Interviewer: The target is small ribosomal subunit protein uS17 from the Patescibacteria group: MKTFTGTVISLASQKTASVEVETSKIHPLYKKIVRRSKKFPCHLEDIKVNLGDKVLIQECRPVSKTKHFKVIEVIKQKEVRHS

The starting binder is an antibody Fv with these heavy and light chains: VH: EVQLVESGGGLVQPGGSLRLSCAASGFWFYIYNMNWVRQAPGKGLEWVGEIRSKEKGYTTHYAESVKGRFTISRDDSKNSLYLQMNSLKTEDTAVYYCARLPGRSVISSGKPVNDDPWGQGTTVTVSS VL: DIVMTQTPLSLSVTPGQPASISCKSSQSLLDSDGDNQLNWVLQKPGQSPQRLIYEASNRSSGVPDRFSGSGSGTDFTLKISRVEAEDVGVYYCMQLGGKITFGQGTKLEIK

In silico complex, binder last:
């Protein structure tokens, strides 16, 4: 089962969150970072999320024609400041 | 069930080296920052250092007392955290814990997550 | 580094009586989200540390409501309304506003 981390960017309905997943690649020829993103409609079952939350999503049996992922964890680990 | 299990502790002479391991299970290890904390015999807790998640580039931070001597690493494919300790001093004698800090996680399965799990510790003794 | 000063360092309490532990930080632990980056942890005899309170005042799952945390900025307090035998151990405040540091610990014993 595939998993991704992403950010909740929309709460279109009570049981669906739109989660943006960013990927980065090093271009093999130019050796610089290429950033891409994709939006996943994710099912919400027994979990509450807010806009801007970092979440873990997992591939699941289709809940609908477009929902092939569900939110399985809200990541609330704050970064410790270092200087 | 969330678990952290340390291993690799033992007796070592000053100036020696030792590598500690921490095996993680029951949670998505690769998304979390991980920490080492130690406790000298009869003393309080002392933070040793941190390694951040894959998304944060695996960056590391250390307490001044260990900087330059200790190296934290991880292997997300093995759900494992490591502490390489070089140039050991008697002051490094302690129980070493791995810990997921800081954190507040909610899971969709309806079961609460232990938000700041600690392992049971592994003992390092640095003695002549 | 942020220095954490914890008082008292030792506390002997008759069962059923309240206990209070103070923790002061050398700089504010209030973050940009308005959360105090201060946890309380308990190490029971022979056990690993376990978190009791996070963000100054929130109880971790499974922690009895006789434990309460309060304070903001630089001054924090852990209170136990009625101490029980199972509460014995060493209590640490732990700051996460910078490189993690701990108070010296408060050993709680039963009279």
């Amino acid at each position: 089962m595939k998993t991704f981390t992403g950010t909740v960017i929309s709460l279109a309905s009570q049981k669906t969150a739109s989660v943006e997943v960013e990927t980065s690649k090093i271009h093999p020829l130019y050796k610089k970072i290429v950033r891409r993103s994709k939006k996943f409609p994710c099912h919400l079952e027994d979990i509450k999320v807010n806009l801007g939350d970092k979440v873990l999503i997992q591939e699941c049996r289709p809940v609908s024609k477009t929902k092939h992922f569900k939110v399985i964890e809200v990541i609330k680990q704050k970064e410790v400041r270092h200087s | 069930e969330v678990q952290l299990v340390e291993s690799g502790g033992g007796l070592v002479q000053p100036g020696g080296s030792l590598r500690l391991s921490c095996a993680a299970s029951g949670f998505w290890f690769y998304i979390y920052n991980m920490n080492w904390v130690r406790q000298a015999p009869g003393k309080g807790l002392e933070w040793v250092g941190e390694i951040r998640s894959k998304e944060k580039g695996y960056t590391t931070h250390y307490a001044e007392s260990v900087k330059g001597r200790f190296t934290i690493s991880r292997d997300d494919s093995k759900n494992s955290l490591y502490l390489q300790m070089n140039s050991l001093k008697t002051e490094d004698t302690a129980v070493y814990y791995c810990a997921r800090l800081p954190g507040r996680s909610v899971i969709s399965s309806g079961k609460p997550v232990n938000d700041d799990p600690w392992g049971q510790g592994t003992t390092v003794t640095v003695s002549s | 580094d942020i220095v954490m000063t914890q008082t008292p360092l030792s506390l002997s309490v008759t069962p059923g009586q309240p206990a209070s532990i103070s923790c002061k930080s050398s700089q504010s632990l209030l973050d940009s989200d308005g959360d105090n980056q201060l946890n309380w942890v308990l190490q029971k005899p022979g056990q690993s540390p376990q978190r009791l309170i996070y963000e100054a005042s929130n109880r971790s799952s499974g922690v009895p409501d006789r434990f309460s945390g309060s304070g903001s900025g630089t001054d924090f307090t852990l209170k136990i309304s009625r101490v029980e035998a199972e509460d014995v151990g060493v209590y640490y405040c732990m700051q996460l506003g910078g490189k993690i540091t701990f108070g010296q610990g408060t050993k709680l014993e039963i009279k």

Where do they meet?

Designer: The structures and binding effects here all come from computation, not measurement. Numbering is sequential along each chain. Heavy CDR-H1 lies on target strands carrying Thr3, Thr5, Leu56, Ile72 and Ile75. The target's tail, from Lys76 onward, meets both chains, with its Lys78 among acidic light-chain residues and its Gln77, Glu79 and His82 against the heavy chain.

Interviewer: Can the heavy L101Q variant out-bind the starting design?

Designer: No, it is predicted to fall short. Leu101 in CDR-H3 hydrogen-bonds through its backbone to target Gln77, and with glutamine no reliable pose emerges. Glutamine has the same backbone, so that bond alone doesn't explain the loss.

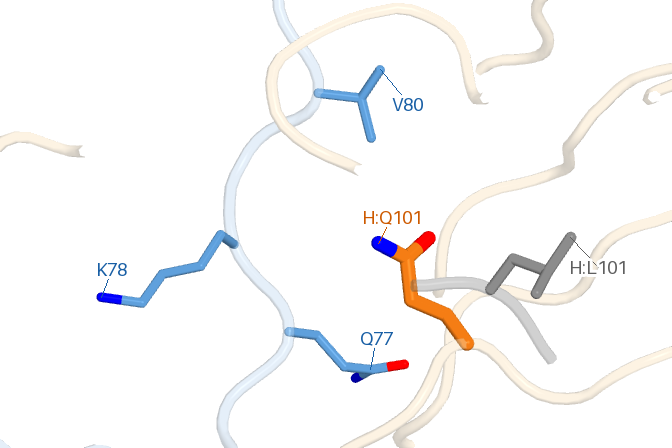
Heavy L101Q beside target Gln77, Lys78 and Val80, with the old side chain gray, the new one orange and target residues blue. The close-ups each come from a single predicted structure, whose polar contacts are dashed; the text follows the consensus of the predictions, so the two can differ.

Interviewer: Does the heavy K56I variant bind less or more avidly than the start?

Designer: Less avidly, by prediction. Lys56 in CDR-H2 rests against target Glu79, while the isoleucine variant cannot be placed with confidence. A branched, greasy side chain may suit this charged neighbourhood poorly.

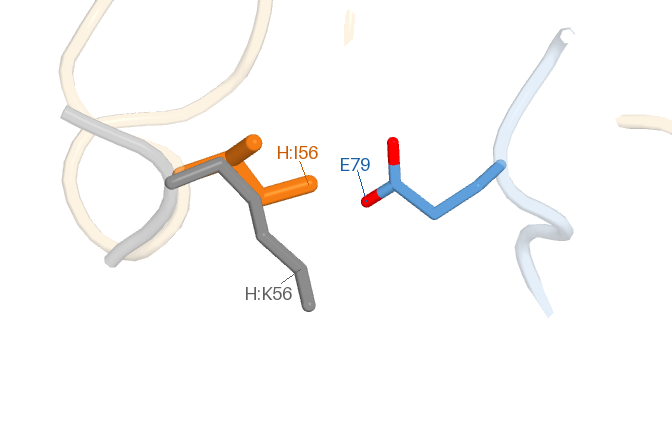
Heavy K56I beside target Glu79.

Interviewer: Does heavy L101K leave binding intact?

Designer: No, it impairs predicted binding. The pose is again uncertain, and so is the backbone bond to target Gln77. Since both glutamine and lysine lose ground, leucine's nonpolar side chain may help support the loop.

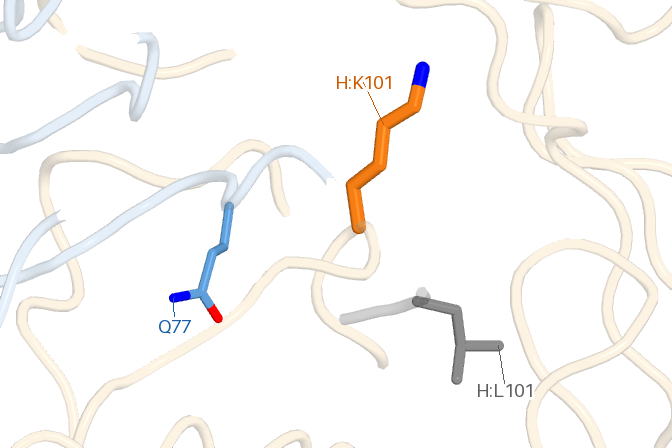
Heavy L101K beside target Gln77.

Interviewer: Say whether heavy Y30Q with heavy R52N hurts or helps.

Designer: The pair is predicted to hurt. Tyr30 in CDR-H1 hydrogen-bonds to target Thr3, and Arg52 in CDR-H2 forms a salt bridge with target Glu79 and bonds to the Val80 backbone. The replacements remove a ring and a positive charge, leaving no trustworthy pose, and neither can be singled out. The start remains the best design so far.

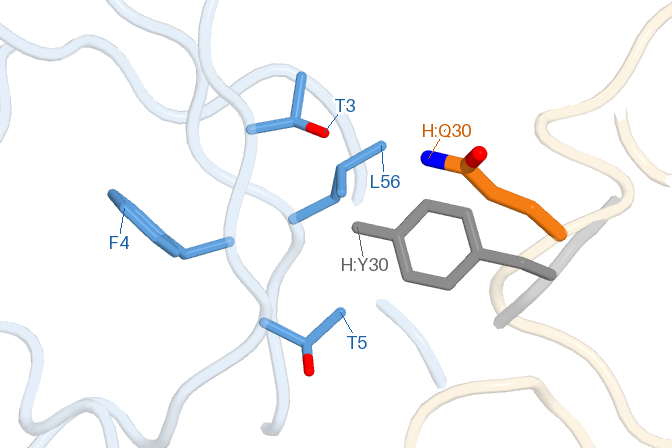
Heavy Y30Q beside target Thr3, Phe4, Thr5 and Leu56.

Interviewer: Can the light G98D variant out-bind it?

Designer: Yes, it is predicted to. Gly98 in CDR-L3 only grazes target Val80 and Arg81, whereas aspartate hydrogen-bonds to the backbone and side chain of target Ser83. Light Ile100 also settles against target Val80. Having a side chain here probably helps hold the tail's end, and the replacement is kept.

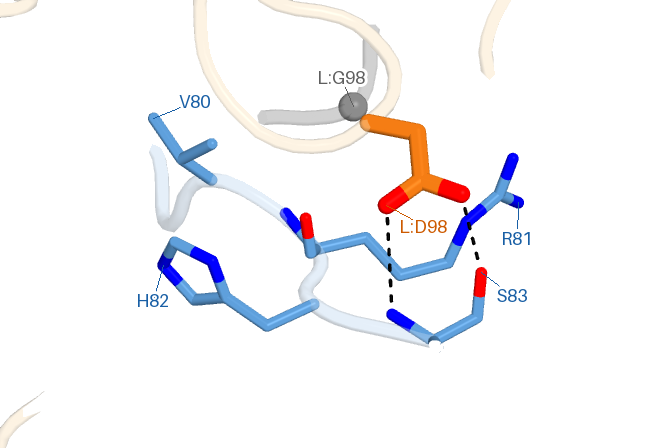
Light G98D beside target Val80, Arg81, His82 and Ser83.

Interviewer: With light L96R added, is binding less or more avid?

Designer: Far less avid, in the prediction. Leu96 in CDR-L3 just brushes target Val80. Arginine packs against it, and heavy Glu55 gains a hydrogen bond to target Thr5, so the contacts don't explain the drop. A positive charge may be unwelcome so near target Lys78. Leucine stays.

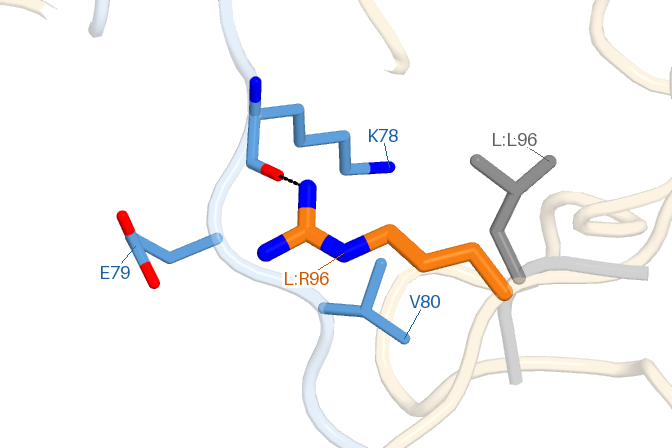
Light L96R beside target Lys78, Glu79 and Val80, with the old binder laid onto the new pose.

Interviewer: Does heavy V106T leave binding intact?

Designer: Yes, predicted binding is essentially untouched. Val106 in CDR-H3 leans on target Lys76, and the similarly shaped threonine on Val74. Heavy Gly110 gains a backbone bond with target Asp46, while heavy Lys56 approaches the like-charged target Lys54. Those shifts may cancel, and valine is retained.

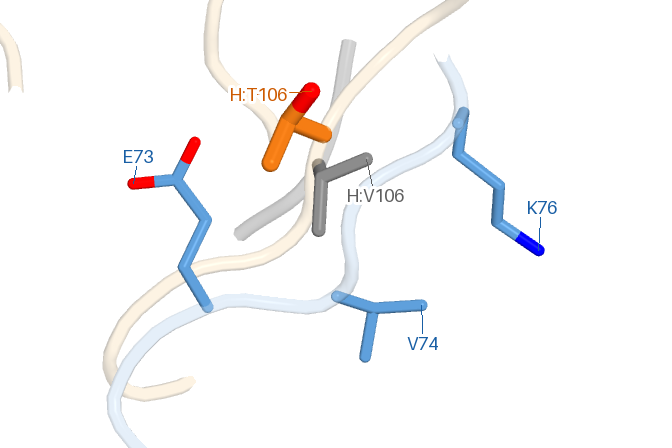
Heavy V106T beside target Glu73, Val74 and Lys76.

Interviewer: Say whether heavy W28Y with heavy I31P hurts or helps.

Designer: Together they help predicted binding. In CDR-H1, Tyr28 keeps tryptophan's packing against target Thr3, Leu56 and Ile72, and adds a hydrogen bond to Gln58. Pro31 keeps isoleucine's contacts with target Thr5 and Ile75 but gives up Leu56. Heavy Tyr30 now lies against target Thr5 and Leu56, and heavy Tyr32 against target Ile75. The new hydroxyl or a stiffer loop could be responsible, but the credit can't be divided. Both replacements carry forward.

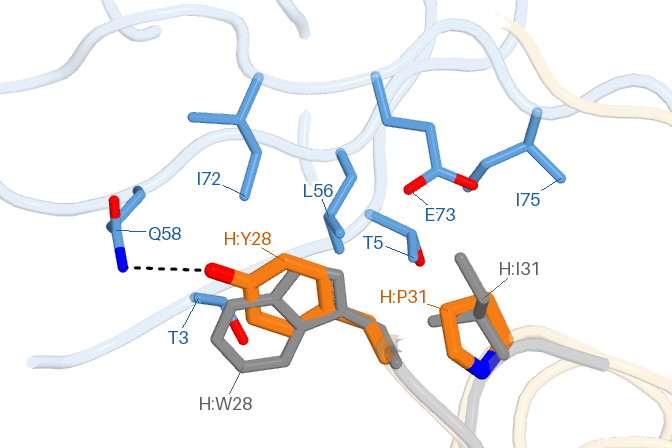
Heavy W28Y and I31P beside target Thr3, Thr5, Leu56, Gln58, Ile72, Glu73 and Ile75.

Interviewer: Can a variant with heavy Y30R and heavy R52V out-bind the best design so far?

Designer: No, it is predicted to fall far short. Arg30 preserves the hydrogen bonds to target Thr3 but loses the ring's packing on Thr5 and Leu56. Val52 hardly reaches target Glu79, giving up the salt bridge and the bond to Val80. Heavy Tyr28 also loses target Gln58, and heavy Pro31 loses target Thr5. The hold on both strands and tail seems to suffer, and neither replacement is kept.

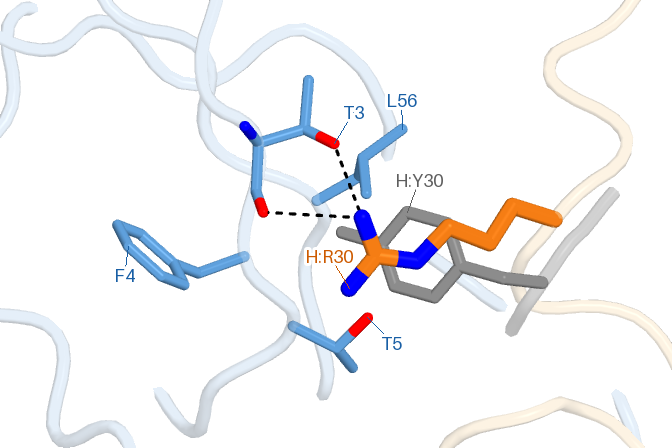
Heavy Y30R beside target Thr3, Phe4, Thr5 and Leu56.

Interviewer: Does the heavy P102V variant bind less or more avidly?

Designer: More avidly, as modelled. Pro102 in CDR-H3 makes a backbone bond to target Gln77 and touches Val80, while valine packs against Gln77 instead. Heavy Tyr32 and Leu101 lose contacts with that glutamine, but heavy Pro31 gains a backbone bond to it. Heavy Glu50 now packs against target His82, and light Leu96 against target Val80. Removing proline's constraint may let the tail sit better. Valine carries forward.

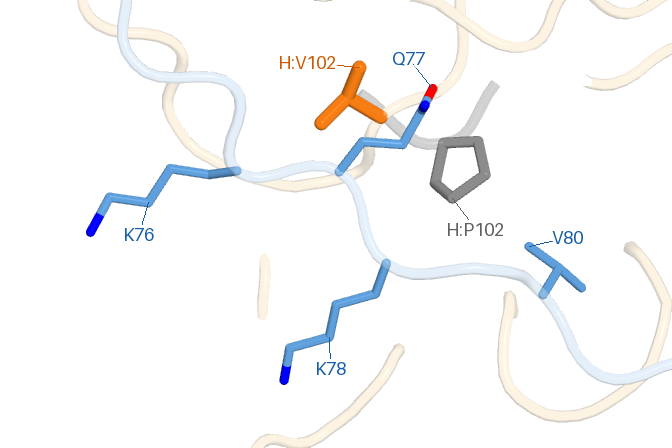
Heavy P102V beside target Lys76, Gln77, Lys78 and Val80.

Interviewer: Does light D33Q leave binding intact?

Designer: Yes, computed binding is about the same. In CDR-L1, the aspartate's salt bridge to target Lys78 becomes a hydrogen bond, and heavy Gly110 gains a backbone bond with target Asp46. Light Asp31 and Asp35 probably supply enough negative charge. The replacement is not kept.

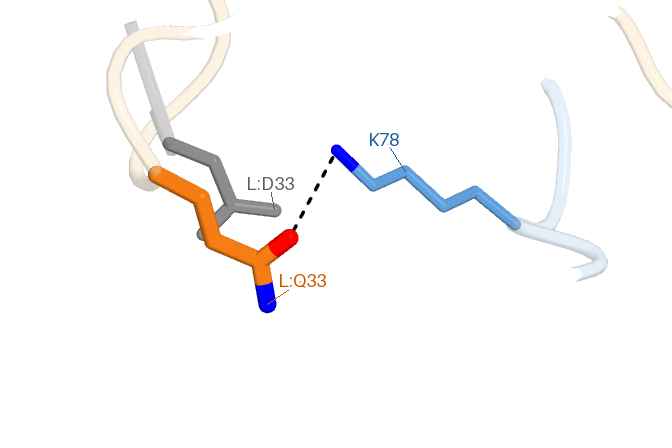
Light D33Q beside target Lys78.

Interviewer: Say whether light D98L hurts or helps.

Designer: Neither, by prediction. Aspartate touches target Arg81 and hydrogen-bonds to Ser83, whereas leucine lies along Arg81, His82 and Ser83. Packing apparently makes up for the lost bonds, so the negative charge seems dispensable. Aspartate stays.

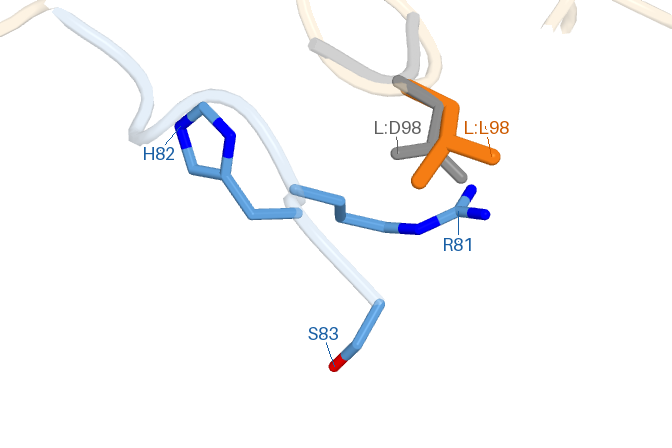
Light D98L beside target Arg81, His82 and Ser83.

Interviewer: Can the light D98Y variant out-bind the best design so far?

Designer: No, it is expected to fall short. Tyrosine still touches target Arg81, but loses the Ser83 bonds without leucine's wider packing, and light Leu96 loses its packing on target Val80. New hydrogen bonds, from heavy Asn33 to target Gln77 and light Gly97 to target Arg81, don't compensate. The ring may be too bulky to lie along the tail's end.

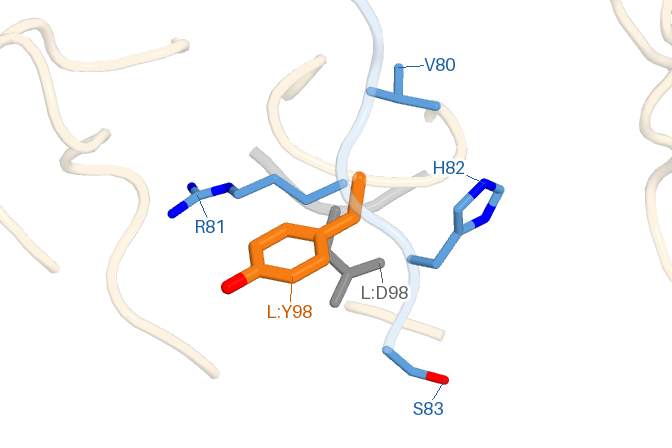
Light D98Y beside target Val80, Arg81, His82 and Ser83.

Interviewer: Does the heavy E50V variant bind less or more avidly?

Designer: Less avidly, the prediction says. Glu50 in CDR-H2 hydrogen-bonds to target His82 and packs against it, while valine scarcely reaches it. The histidine appears to favor a longer partner that can accept a hydrogen bond, and glutamate stays.

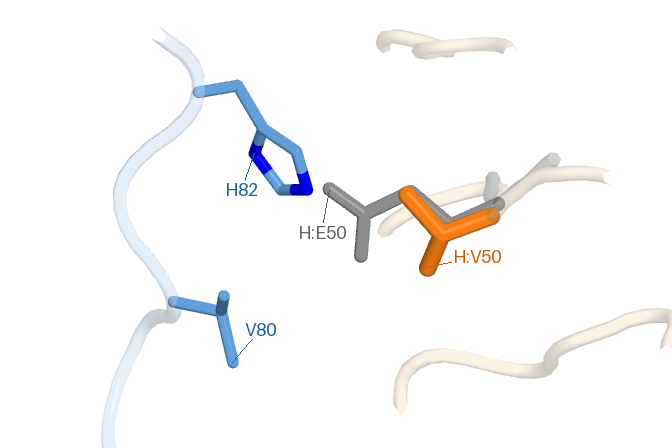
Heavy E50V beside target Val80 and His82.

Interviewer: Does heavy K56E leave binding intact?

Designer: Yes, modelled binding hardly changes. Like lysine, glutamate rests against target Glu79, despite now sharing its charge. Given the loss with isoleucine, a flexible polar side chain seems to matter more than the sign of its charge. Lysine is retained.

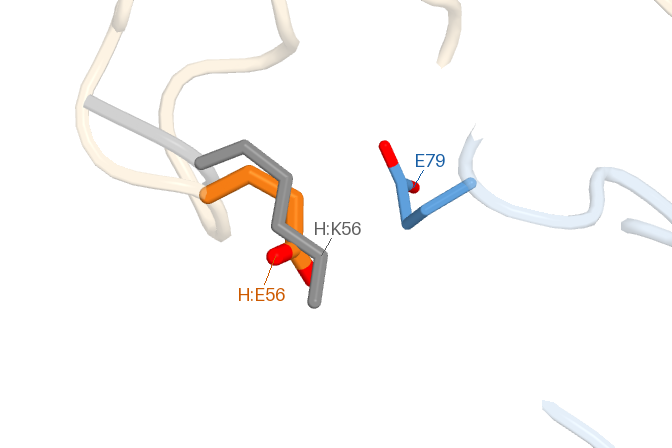
Heavy K56E beside target Glu79.

Interviewer: Say whether heavy R52H hurts or helps.

Designer: It hurts predicted binding. Histidine only skims target Glu79 and His82, losing arginine's salt bridge to Glu79 and its bond to the Val80 backbone. Light Leu96 also slips off target Val80. Shorter and mostly uncharged, histidine probably cannot do either job, so arginine stays.

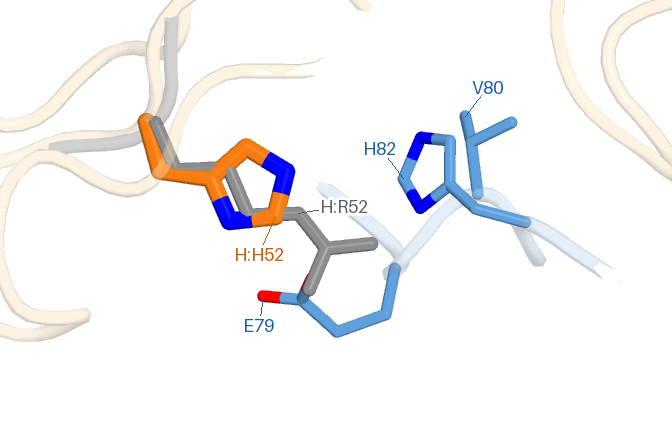
Heavy R52H beside target Glu79, Val80 and His82.

Interviewer: Can the heavy Y30L variant out-bind the best design so far?

Designer: No, its computed binding falls short. Tyrosine hydrogen-bonds to target Thr3 and covers Thr5 and Leu56. Leucine finds no lasting contact, and heavy Pro31 loses target Thr5 too. Being hydrophobic is apparently not enough here, and tyrosine stays.

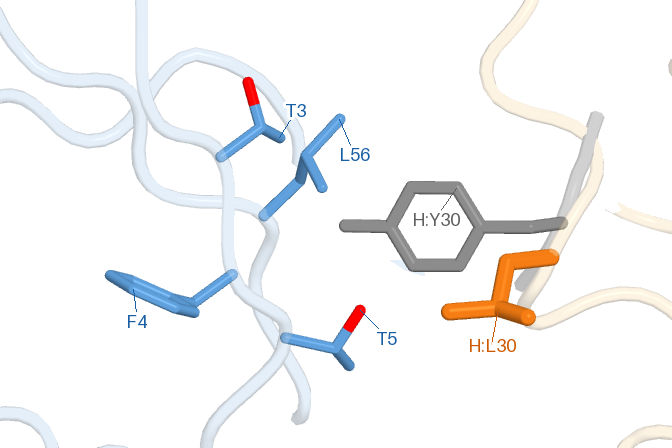
Heavy Y30L beside target Thr3, Phe4, Thr5 and Leu56.

Interviewer: Do heavy R104D and light L96F together leave binding intact?

Designer: Yes, it is predicted to be essentially unchanged. Arg104 in CDR-H3 bonds to the backbone of target Lys76 and touches both Lys76 and the like-charged Lys78. Aspartate still engages Lys76 and removes that repulsion. Light Phe96 contacts target Lys78, where leucine met Val80. That lysine gains packing and a backbone bond from heavy Val102, and trades a salt bridge with light Asp33 for one with light Glu55. The replacements could each be neutral or could offset each other, and neither is kept.

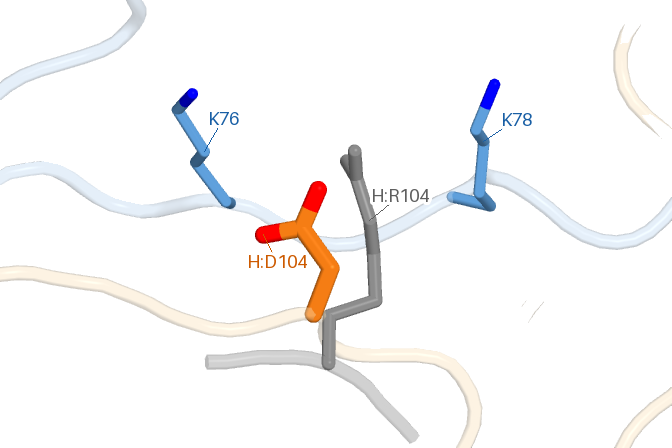
Heavy R104D beside target Lys76 and Lys78.

Interviewer: Which design is best overall?

Designer: The one combining heavy W28Y, I31P and P102V with light G98D. It is predicted to bind far better than the start, with a confidently modelled interface. Its sequences are: VH: EVQLVESGGGLVQPGGSLRLSCAASGFYFYPYNMNWVRQAPGKGLEWVGEIRSKEKGYTTHYAESVKGRFTISRDDSKNSLYLQMNSLKTEDTAVYYCARLVGRSVISSGKPVNDDPWGQGTTVTVSS VL: DIVMTQTPLSLSVTPGQPASISCKSSQSLLDSDGDNQLNWVLQKPGQSPQRLIYEASNRSSGVPDRFSGSGSGTDFTLKISRVEAEDVGVYYCMQLGDKITFGQGTKLEIK

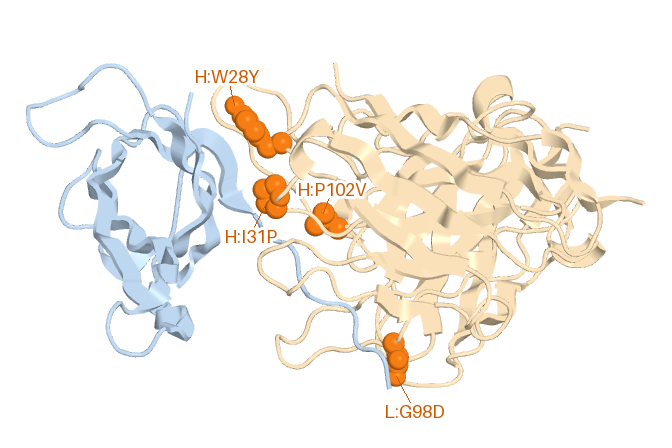
The whole final complex, with the target pale blue, the binder pale orange and side chains that differ from the start as orange spheres.

Interviewer: What does this target want from a binder?

Designer: On the target's strands, the predictions favor rings that both pack and hydrogen-bond: heavy Tyr30, and heavy Tyr28 in combination with Pro31. Along the tail, they favor polar side chains with enough reach, namely heavy Arg52 for target Glu79 and Val80, and heavy Glu50 for target His82. Acidic CDR-L1 residues surround target Lys78, though glutamine serves as well at light 33.

In CDR-H3 they favor leucine at heavy 101 and valine over proline at 102. Light 98 does best with a medium-sized side chain that reaches target Ser83, either aspartate or leucine, and heavy 56 accepts either charge.

The predictions argue against glutamine or lysine at heavy 101, isoleucine at heavy 56, shorter side chains at heavy 30, 50 and 52, tyrosine at light 98, and especially arginine at light 96.